# Designing a minibinder against PhoU

The binder covers a helical surface of PhoU, a phosphate-specific transport system accessory protein from Actinomycetes, where arginines and histidines lie among hydrophobic side chains. All structures and binding outcomes here come from computer prediction, not measurement.

Target sequence: MRTVFRSKLDEFEDQLIRFCETNTRLLERATAALLDADEVAATEVIDGAAELEDLREVSEQHAFELLLLEAPVAGDLRRVVSGIYIVEHFTRMSALAGHIARVARRRHPHTVVPEPVVSLIREMARRDGEMARQLTTLLTDHDADKARTLDDEDDAVDQLHADLMKEISSEDWPHGSVSAVDLALLARYYERFADHTVSIANRIVYLATGERPDCGSLSHLEDGTVLD

Starting binder, 87 residues: MSFALAFFIRIIILPKDPDEVIEKLKEIVEEISENGVDGEFIDDLYEVIIILLDKLAEKGPDENFKKYFRELEKLFEELDRIERERE

This is the structural model for those sequences.
Amino acid sequence: MRTVFRSKLDEFEDQLIRFCETNTRLLERATAALLDADEVAATEVIDGAAELEDLREVSEQHAFELLLLEAPVAGDLRRVVSGIYIVEHFTRMSALAGHIARVARRRHPHTVVPEPVVSLIREMARRDGEMARQLTTLLTDHDADKARTLDDEDDAVDQLHADLMKEISSEDWPHGSVSAVDLALLARYYERFADHTVSIANRIVYLATGERPDCGSLSHLEDGTVLD
Amino acid sequence: MSFALAFFIRIIILPKDPDEVIEKLKEIVEEISENGVDGEFIDDLYEVIIILLDKLAEKGPDENFKKYFRELEKLFEELDRIERERE
Repeated sequence: MRTVFRSKLDEFEDQLIRFCETNTRLLERATAALLDADEVAATEVIDGAAELEDLREVSEQHAFELLLLEAPVAGDLRRVVSGIYIVEHFTRMSALAGHIARVARRRHPHTVVPEPVVSLIREMARRDGEMARQLTTLLTDHDADKARTLDDEDDAVDQLHADLMKEISSEDWPHGSVSAVDLALLARYYERFADHTVSIANRIVYLATGERPDCGSLSHLEDGTVLD
Repeated sequence: MSFALAFFIRIIILPKDPDEVIEKLKEIVEEISENGVDGEFIDDLYEVIIILLDKLAEKGPDENFKKYFRELEKLFEELDRIERERE
């Protein structure tokens, strides 16, 4: 058994947990900055997203070294490859937290979210945070049954997105077009954040079971046919 | 690849005329609707549209922004539809 390979793989997977924890914190901080019109907090989130991008490059280099130096097979290959995809999803999640923070900073010192829809924004953010916290546990225990349940949580975020879009699209919307656009962007950012948590959960199912998330058009390549 | 796509957006695509960028995005979405594509590429397209919308919102154009926002929202809806059909 290769002790150096195992140590590097463990280190890589510990980085995934740190990415998850950072994303959870960035989302919660971005939401607080948004609701409190806090320009300093918003700037901290934007800077934190940029720092996570630097960590992404280091983690991808780690994964590349694992693939080249050790030629892992079976489950170890699955862990390295899935980790690369998971890092990409976390990078997109932090960018979304940054986008939320930029909306808050753009309107400072004015509050972006008017009172009638504050509860919808809070609930989208709460559900996103809970889904991300579940990922921290799932990255450790690889519980496939629990990972599959995130689809149901994402449906709730999709419904909140639809509810917010309905509210801002109504003829009775009294807060103007700029507010409606800001809220449509925010709704999309929270929805996309949740969607990435589901994508990560699907990778965790793959890690736990070996079942590919989609058996679609690529399945015919296993019979020796190579396509350009 | 998504790092490369984000770089292209910031340096190569977003300085261009938004009408031209939106027309290119429409062509791409139409091709993937017909031919399919993996989920990571669809995620890249969501990110492109988000970055473009965020940039347009920062500059605060009045009537041009409303036009671009509506067109880009249609692309979001089409991507949402494509993702549901893959599932």

Each candidate makes two replacements in the binder and is compared with the best design so far, initially the starting sequence.

1. What follows from changing glutamate 47 to arginine and aspartate 54 to isoleucine? The candidate ranks far worse, with no reliable pose. Both positions lie in the binder's third helix, where Glu47 grazes the target's Ala95 and His99, and Asp54 rests on His99 and forms a salt bridge with Arg106. Removing two acids and adding a positive charge probably suits this arginine-rich surface poorly.

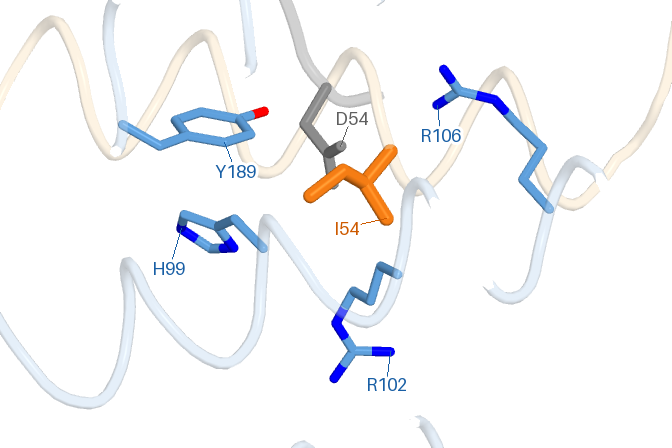
Aspartate 54 to isoleucine near the target's His99, Arg102 and Arg106, with the old side chain gray, the new one orange and target residues blue. Each close-up shows one of several predicted models, with close polar atoms joined by dashes; the text follows the consensus of the predictions, so the two can differ.

2. How do serine 2 to arginine and isoleucine 50 to phenylalanine fare? They rank better and are carried forward. In the first helix, position 2 trades a hydrogen bond to the target's Glu88 for a salt bridge with Glu53. In the third, Phe50 keeps isoleucine's contacts with the target's His99, Arg188 and Tyr189 and adds Leu96 and Arg192, so the ring may fill this site more fully. The binder's Glu47 and Asp54 also gain hydrogen bonds to His99.

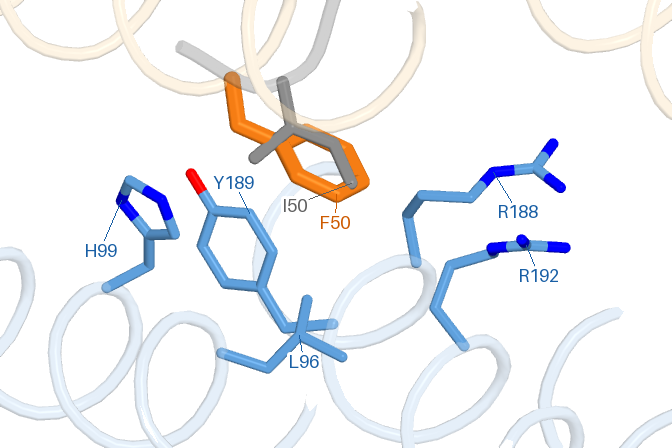
Isoleucine 50 to phenylalanine among the target's Leu96, His99, Arg188, Tyr189 and Arg192.

3. What about glutamate 47 to phenylalanine with glutamate 83 to tyrosine? This pair ranks far worse, and its placement is uncertain. Glu47 hydrogen-bonds to the target's His99, while Glu83, in the fourth helix, pairs with Arg192 despite the nearby Asp195. Aromatic rings lack the charge that likely supports these contacts.

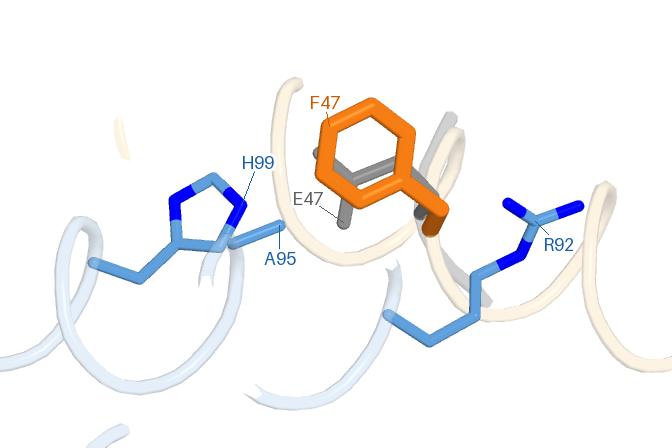
Glutamate 47 to phenylalanine, overlaid on the earlier pose near the target's Arg92, Ala95 and His99.

4. Where do arginine 2 to lysine and glutamate 77 to arginine lead? They lead to a worse ranking. The binder takes a different pose, in which Lys2 has no lasting contact to replace arginine's salt bridge with the target's Glu53. Position 77, previously free in the fourth helix, only brushes the target's Gln61. Lysine's shorter reach or the charge reversal could be responsible.

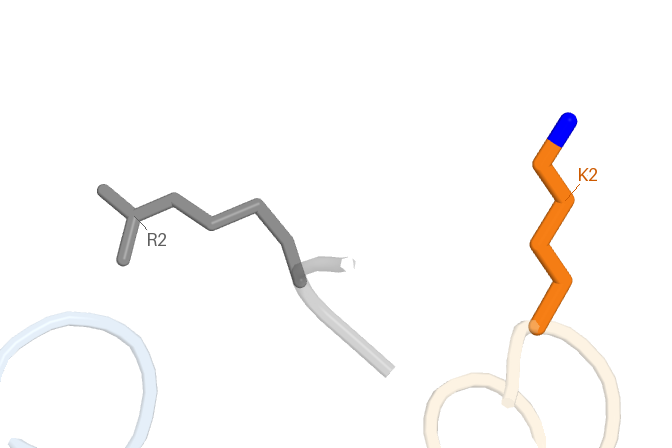
Arginine 2 to lysine, with the old binder overlaid on the new pose and no target residue near enough to draw.

5. What happens with tyrosine 46 to glutamate and alanine 57 to leucine? The candidate ranks better and becomes the best design so far. Tyr46 lies against the target's Arg192; glutamate keeps that contact and forms salt bridges with both Arg188 and Arg192, plausibly a closer chemical match. Further along the third helix, Leu57 offers the target's Arg106 a larger hydrophobic surface than alanine does. The pose shifts, and the target's Arg192 gains a salt bridge with the binder's Asp80 while losing one with Asp43.

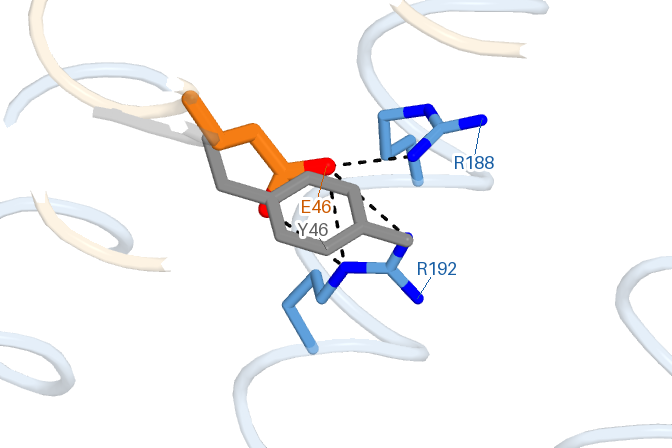
Tyrosine 46 to glutamate beside the target's Arg188 and Arg192.

6. How does the design respond to arginine 2 to lysine with phenylalanine 50 to tyrosine? It ranks far worse. Arg2 now pairs with the target's Glu88, as does lysine, and Tyr50 touches the same residues as phenylalanine. Salt bridges elsewhere rearrange, with the binder's Asp80 losing the target's Arg192. The added hydroxyl may be awkward to bury, but the contacts do not explain so large a drop.

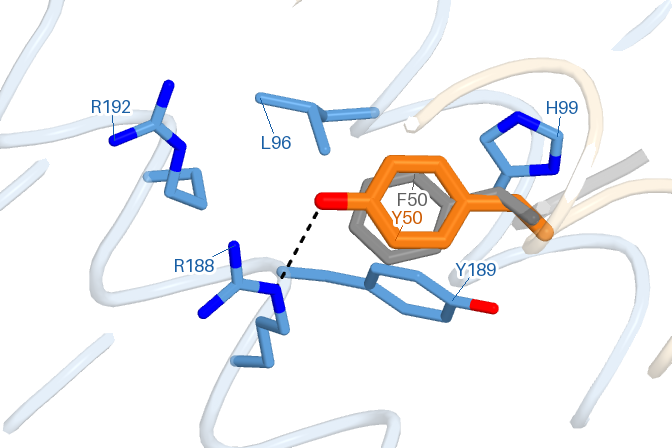
Phenylalanine 50 to tyrosine among the target's Leu96, His99, Arg188, Tyr189 and Arg192.

7. What comes of phenylalanine 65 to leucine and aspartate 80 to leucine, both in the fourth helix? The ranking is far worse. Leu65 retains the target's Val181 and adds Val178, but Leu80 merely rests on Arg192, where aspartate bridges both Arg188 and Arg192. As the pose shifts, the binder's Glu46 also loses its bridge to Arg188. Lost charge pairing is a plausible cause.

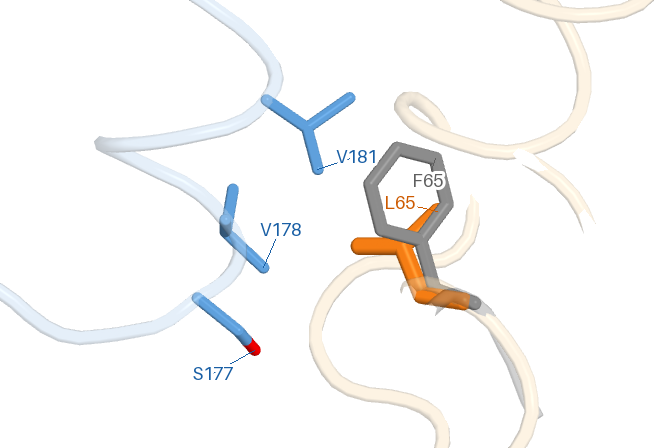
Phenylalanine 65 to leucine near the target's Ser177, Val178 and Val181, with the old binder overlaid on the new pose.

8. What is the effect of lysine 16 to proline and phenylalanine 69 to tyrosine? The candidate ranks far worse and cannot be placed with confidence. Lys16 sits in a loop with no lasting target contact, while Phe69, in the fourth helix, lies on the target's Val181. Proline restricts the backbone and tyrosine adds a hydroxyl, but their effects cannot be separated here.

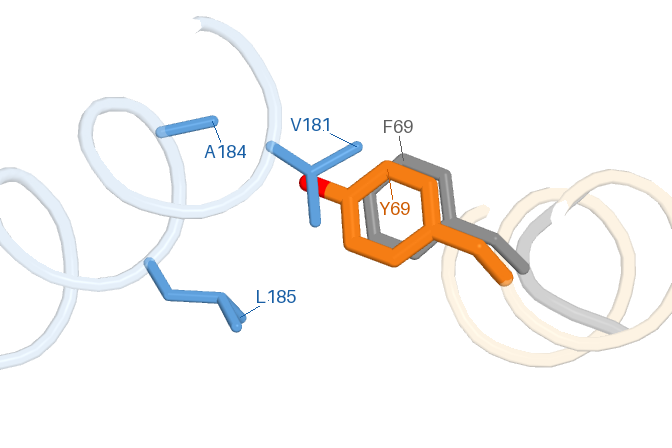
Phenylalanine 69 to tyrosine, overlaid on the earlier pose near the target's Val181, Ala184 and Leu185.

9. And aspartate 54 to tyrosine together with phenylalanine 69 to tyrosine? These rank far worse, leaving no dependable pose. Asp54 hydrogen-bonds to the target's His99 and lies against Arg102, so a bulky neutral ring may fit poorly there. The part played by Tyr69, at the contact with the target's Val181, remains unclear.

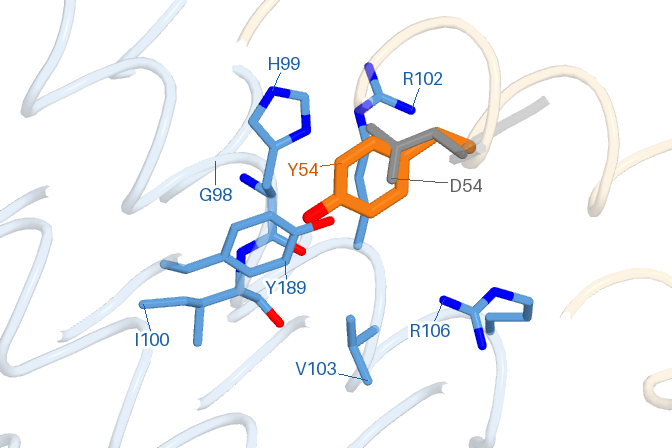
Aspartate 54 to tyrosine, overlaid on the earlier pose near the target's His99, Arg102 and Arg106.

10. How do glutamate 47 to glycine and phenylalanine 76 to tyrosine compare? They rank far worse, and no convincing complex emerges. Glycine removes the side chain that bonds to the target's His99 and may loosen the third helix. In the fourth helix, tyrosine adds a polar group where Phe76 meets the target's Leu185 and Arg188.

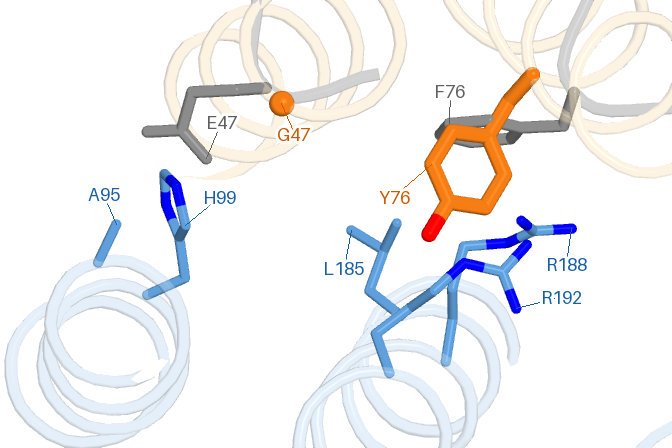
Glutamate 47 to glycine and phenylalanine 76 to tyrosine, overlaid on the earlier pose near the target's His99, Leu185 and Arg188.

11. What do aspartate 43 to glutamate and glutamate 46 to tryptophan do? They rank far worse, without a trustworthy pose. The first only lengthens a third-helix acid that touches the target's Arg92. The second gives up salt bridges to the target's Arg188 and Arg192, making it the likelier cause.

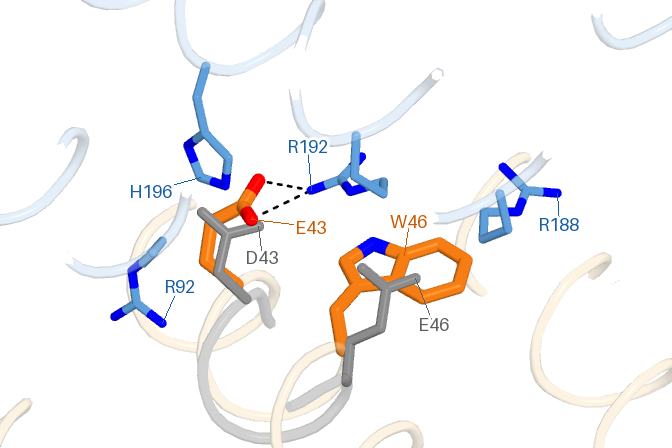
Aspartate 43 to glutamate and glutamate 46 to tryptophan near the target's Arg92, Arg188 and Arg192.

12. What results from phenylalanine 50 to isoleucine and leucine 53 to valine? The candidate ranks far worse, and its position on the target is unresolved. Both replacements shrink hydrophobic side chains in the third helix, probably leaving gaps where Phe50 meets the target's Leu96 and Tyr189 and where Leu53 meets Leu185.

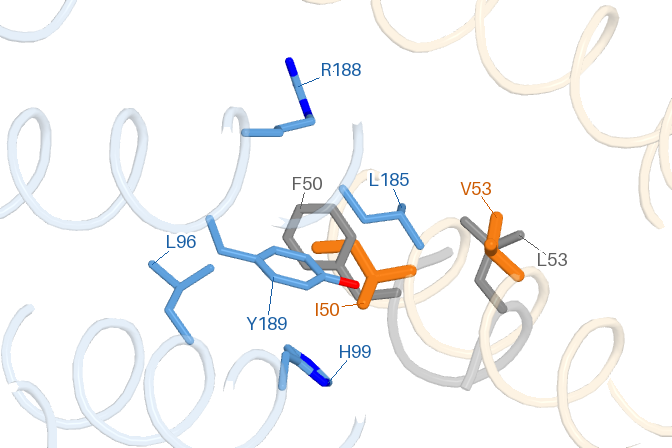
Phenylalanine 50 to isoleucine and leucine 53 to valine near the target's Leu96, Leu185 and Tyr189.

13. Where does glutamate 47 to isoleucine with aspartate 80 to serine rank? It ranks far worse, again with no reliable placement. Isoleucine cannot reproduce the hydrogen bond to the target's His99, and serine cannot form salt bridges with Arg188 and Arg192. Either loss could matter.

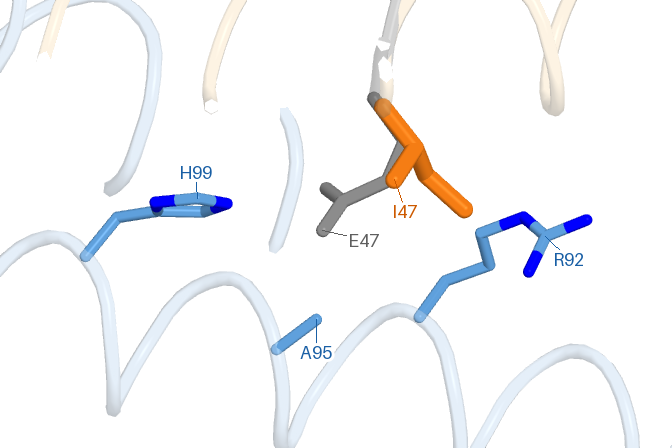
Glutamate 47 to isoleucine, overlaid on the earlier pose near the target's Arg92, Ala95 and His99.

14. How about aspartate 43 to tyrosine and asparagine 64 to lysine? The pair ranks better and is kept. Asp43 touches only the target's Arg92, whereas tyrosine also reaches Arg192 and His196, whose flat groups can lie well against a ring. The binder's Glu40 and Glu83 gain salt bridges with the target's Arg92 and Arg192, respectively. Position 64, in the fourth helix, makes no lasting contact before or after, so Tyr43 seems the likelier contributor.

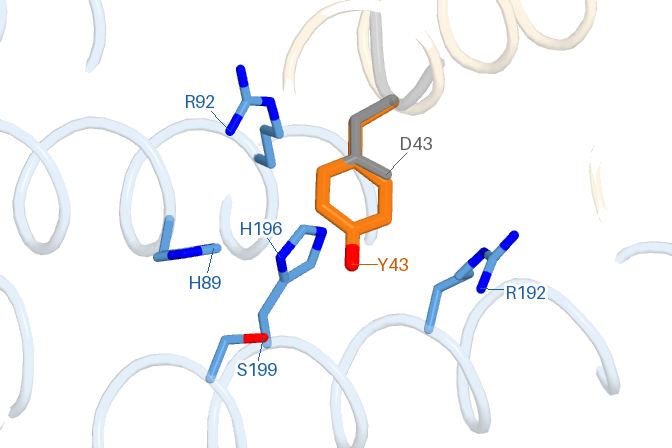
Aspartate 43 to tyrosine among the target's Arg92, Arg192 and His196.

15. What happens when phenylalanine 69 to tyrosine accompanies aspartate 80 to leucine? The design ranks far worse. The pose shifts and Tyr69 stays on the target's Val181, but Leu80 only skims Arg188 and Arg192, aspartate's salt-bridge partners. As in candidates 7 and 13, the missing acid is a likely reason.

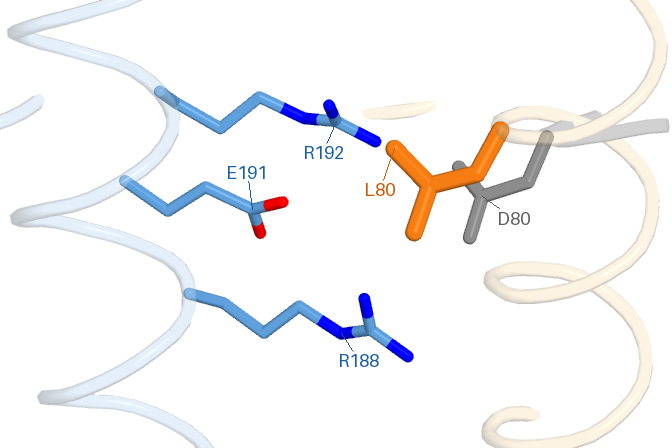
Aspartate 80 to leucine near the target's Arg188, Glu191 and Arg192.

16. What follows from lysine 16 to proline with phenylalanine 65 to leucine? This candidate ranks worse. Position 16 still has no lasting target contact, and Leu65 again adds the target's Val178 to Val181. Elsewhere, the binder's Phe50 loses the target's Leu96, and Asp54 swaps its bond to His99 for a salt bridge with Arg106. These central changes may outweigh the extra contact.

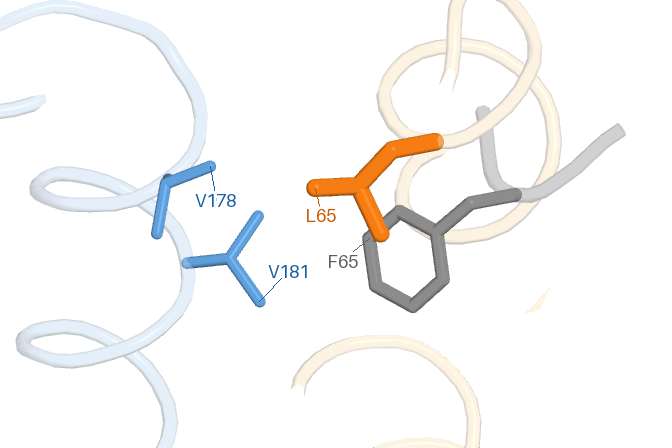
Phenylalanine 65 to leucine beside the target's Val178 and Val181.

17. How do phenylalanine 8 to arginine and phenylalanine 69 to tyrosine fare? They rank better and are carried forward. Phe8, in the first helix, has no lasting target contact, and arginine there sits near the like-charged Arg92 of the target. Tyr69 keeps its contact with the target's Val181, while the binder's Asp80 loses its bridge to Arg192 but retains Arg188. The contacts do not explain the gain, although it shows that Tyr69 can be tolerated.

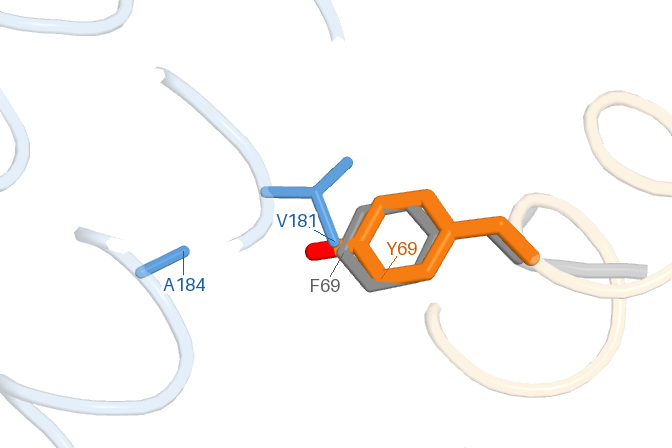
Phenylalanine 69 to tyrosine beside the target's Val181 and Ala184.

Candidate 17 is the best design overall, combining the replacements from candidates 2, 5, 14 and 17. It ranks far better than the start and has a confidently predicted interface.

Final sequence: MRFALAFRIRIIILPKDPDEVIEKLKEIVEEISENGVDGEFIYDLEEVIFILLDKLLEKGPDEKFKKYYRELEKLFEELDRIERERE

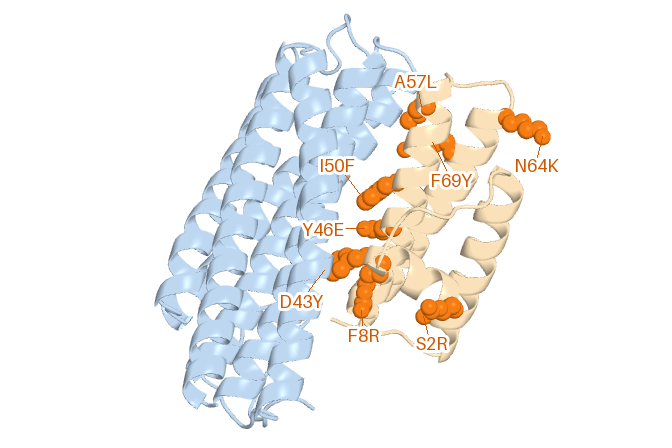
The final complex, with the target pale blue, the binder pale orange and side chains that differ from the start as orange spheres.

Because replacements come in pairs, preferences at single positions are inferences. The predictions favor a binder whose third and fourth helices present a hydrophobic center bordered by acids. That center has phenylalanine at 50 against the target's Leu96, His99, Arg188 and Tyr189, with Leu53 and Phe76 on the target's Leu185. Rings at binder positions 65 and 69 cover the target's Val181, Leu57 meets its Arg106, and Tyr43 spans its Arg92, Arg192 and His196.

Around this center, the predictions favor acids at binder positions 46, 80 and 83 for the target's Arg188 and Arg192, and at 47 and 54 for His99 and nearby Arg102. They weigh against removing those acids, shrinking the hydrophobic side chains at 50, 53 or 65, or adding a hydroxyl at 50 or 76.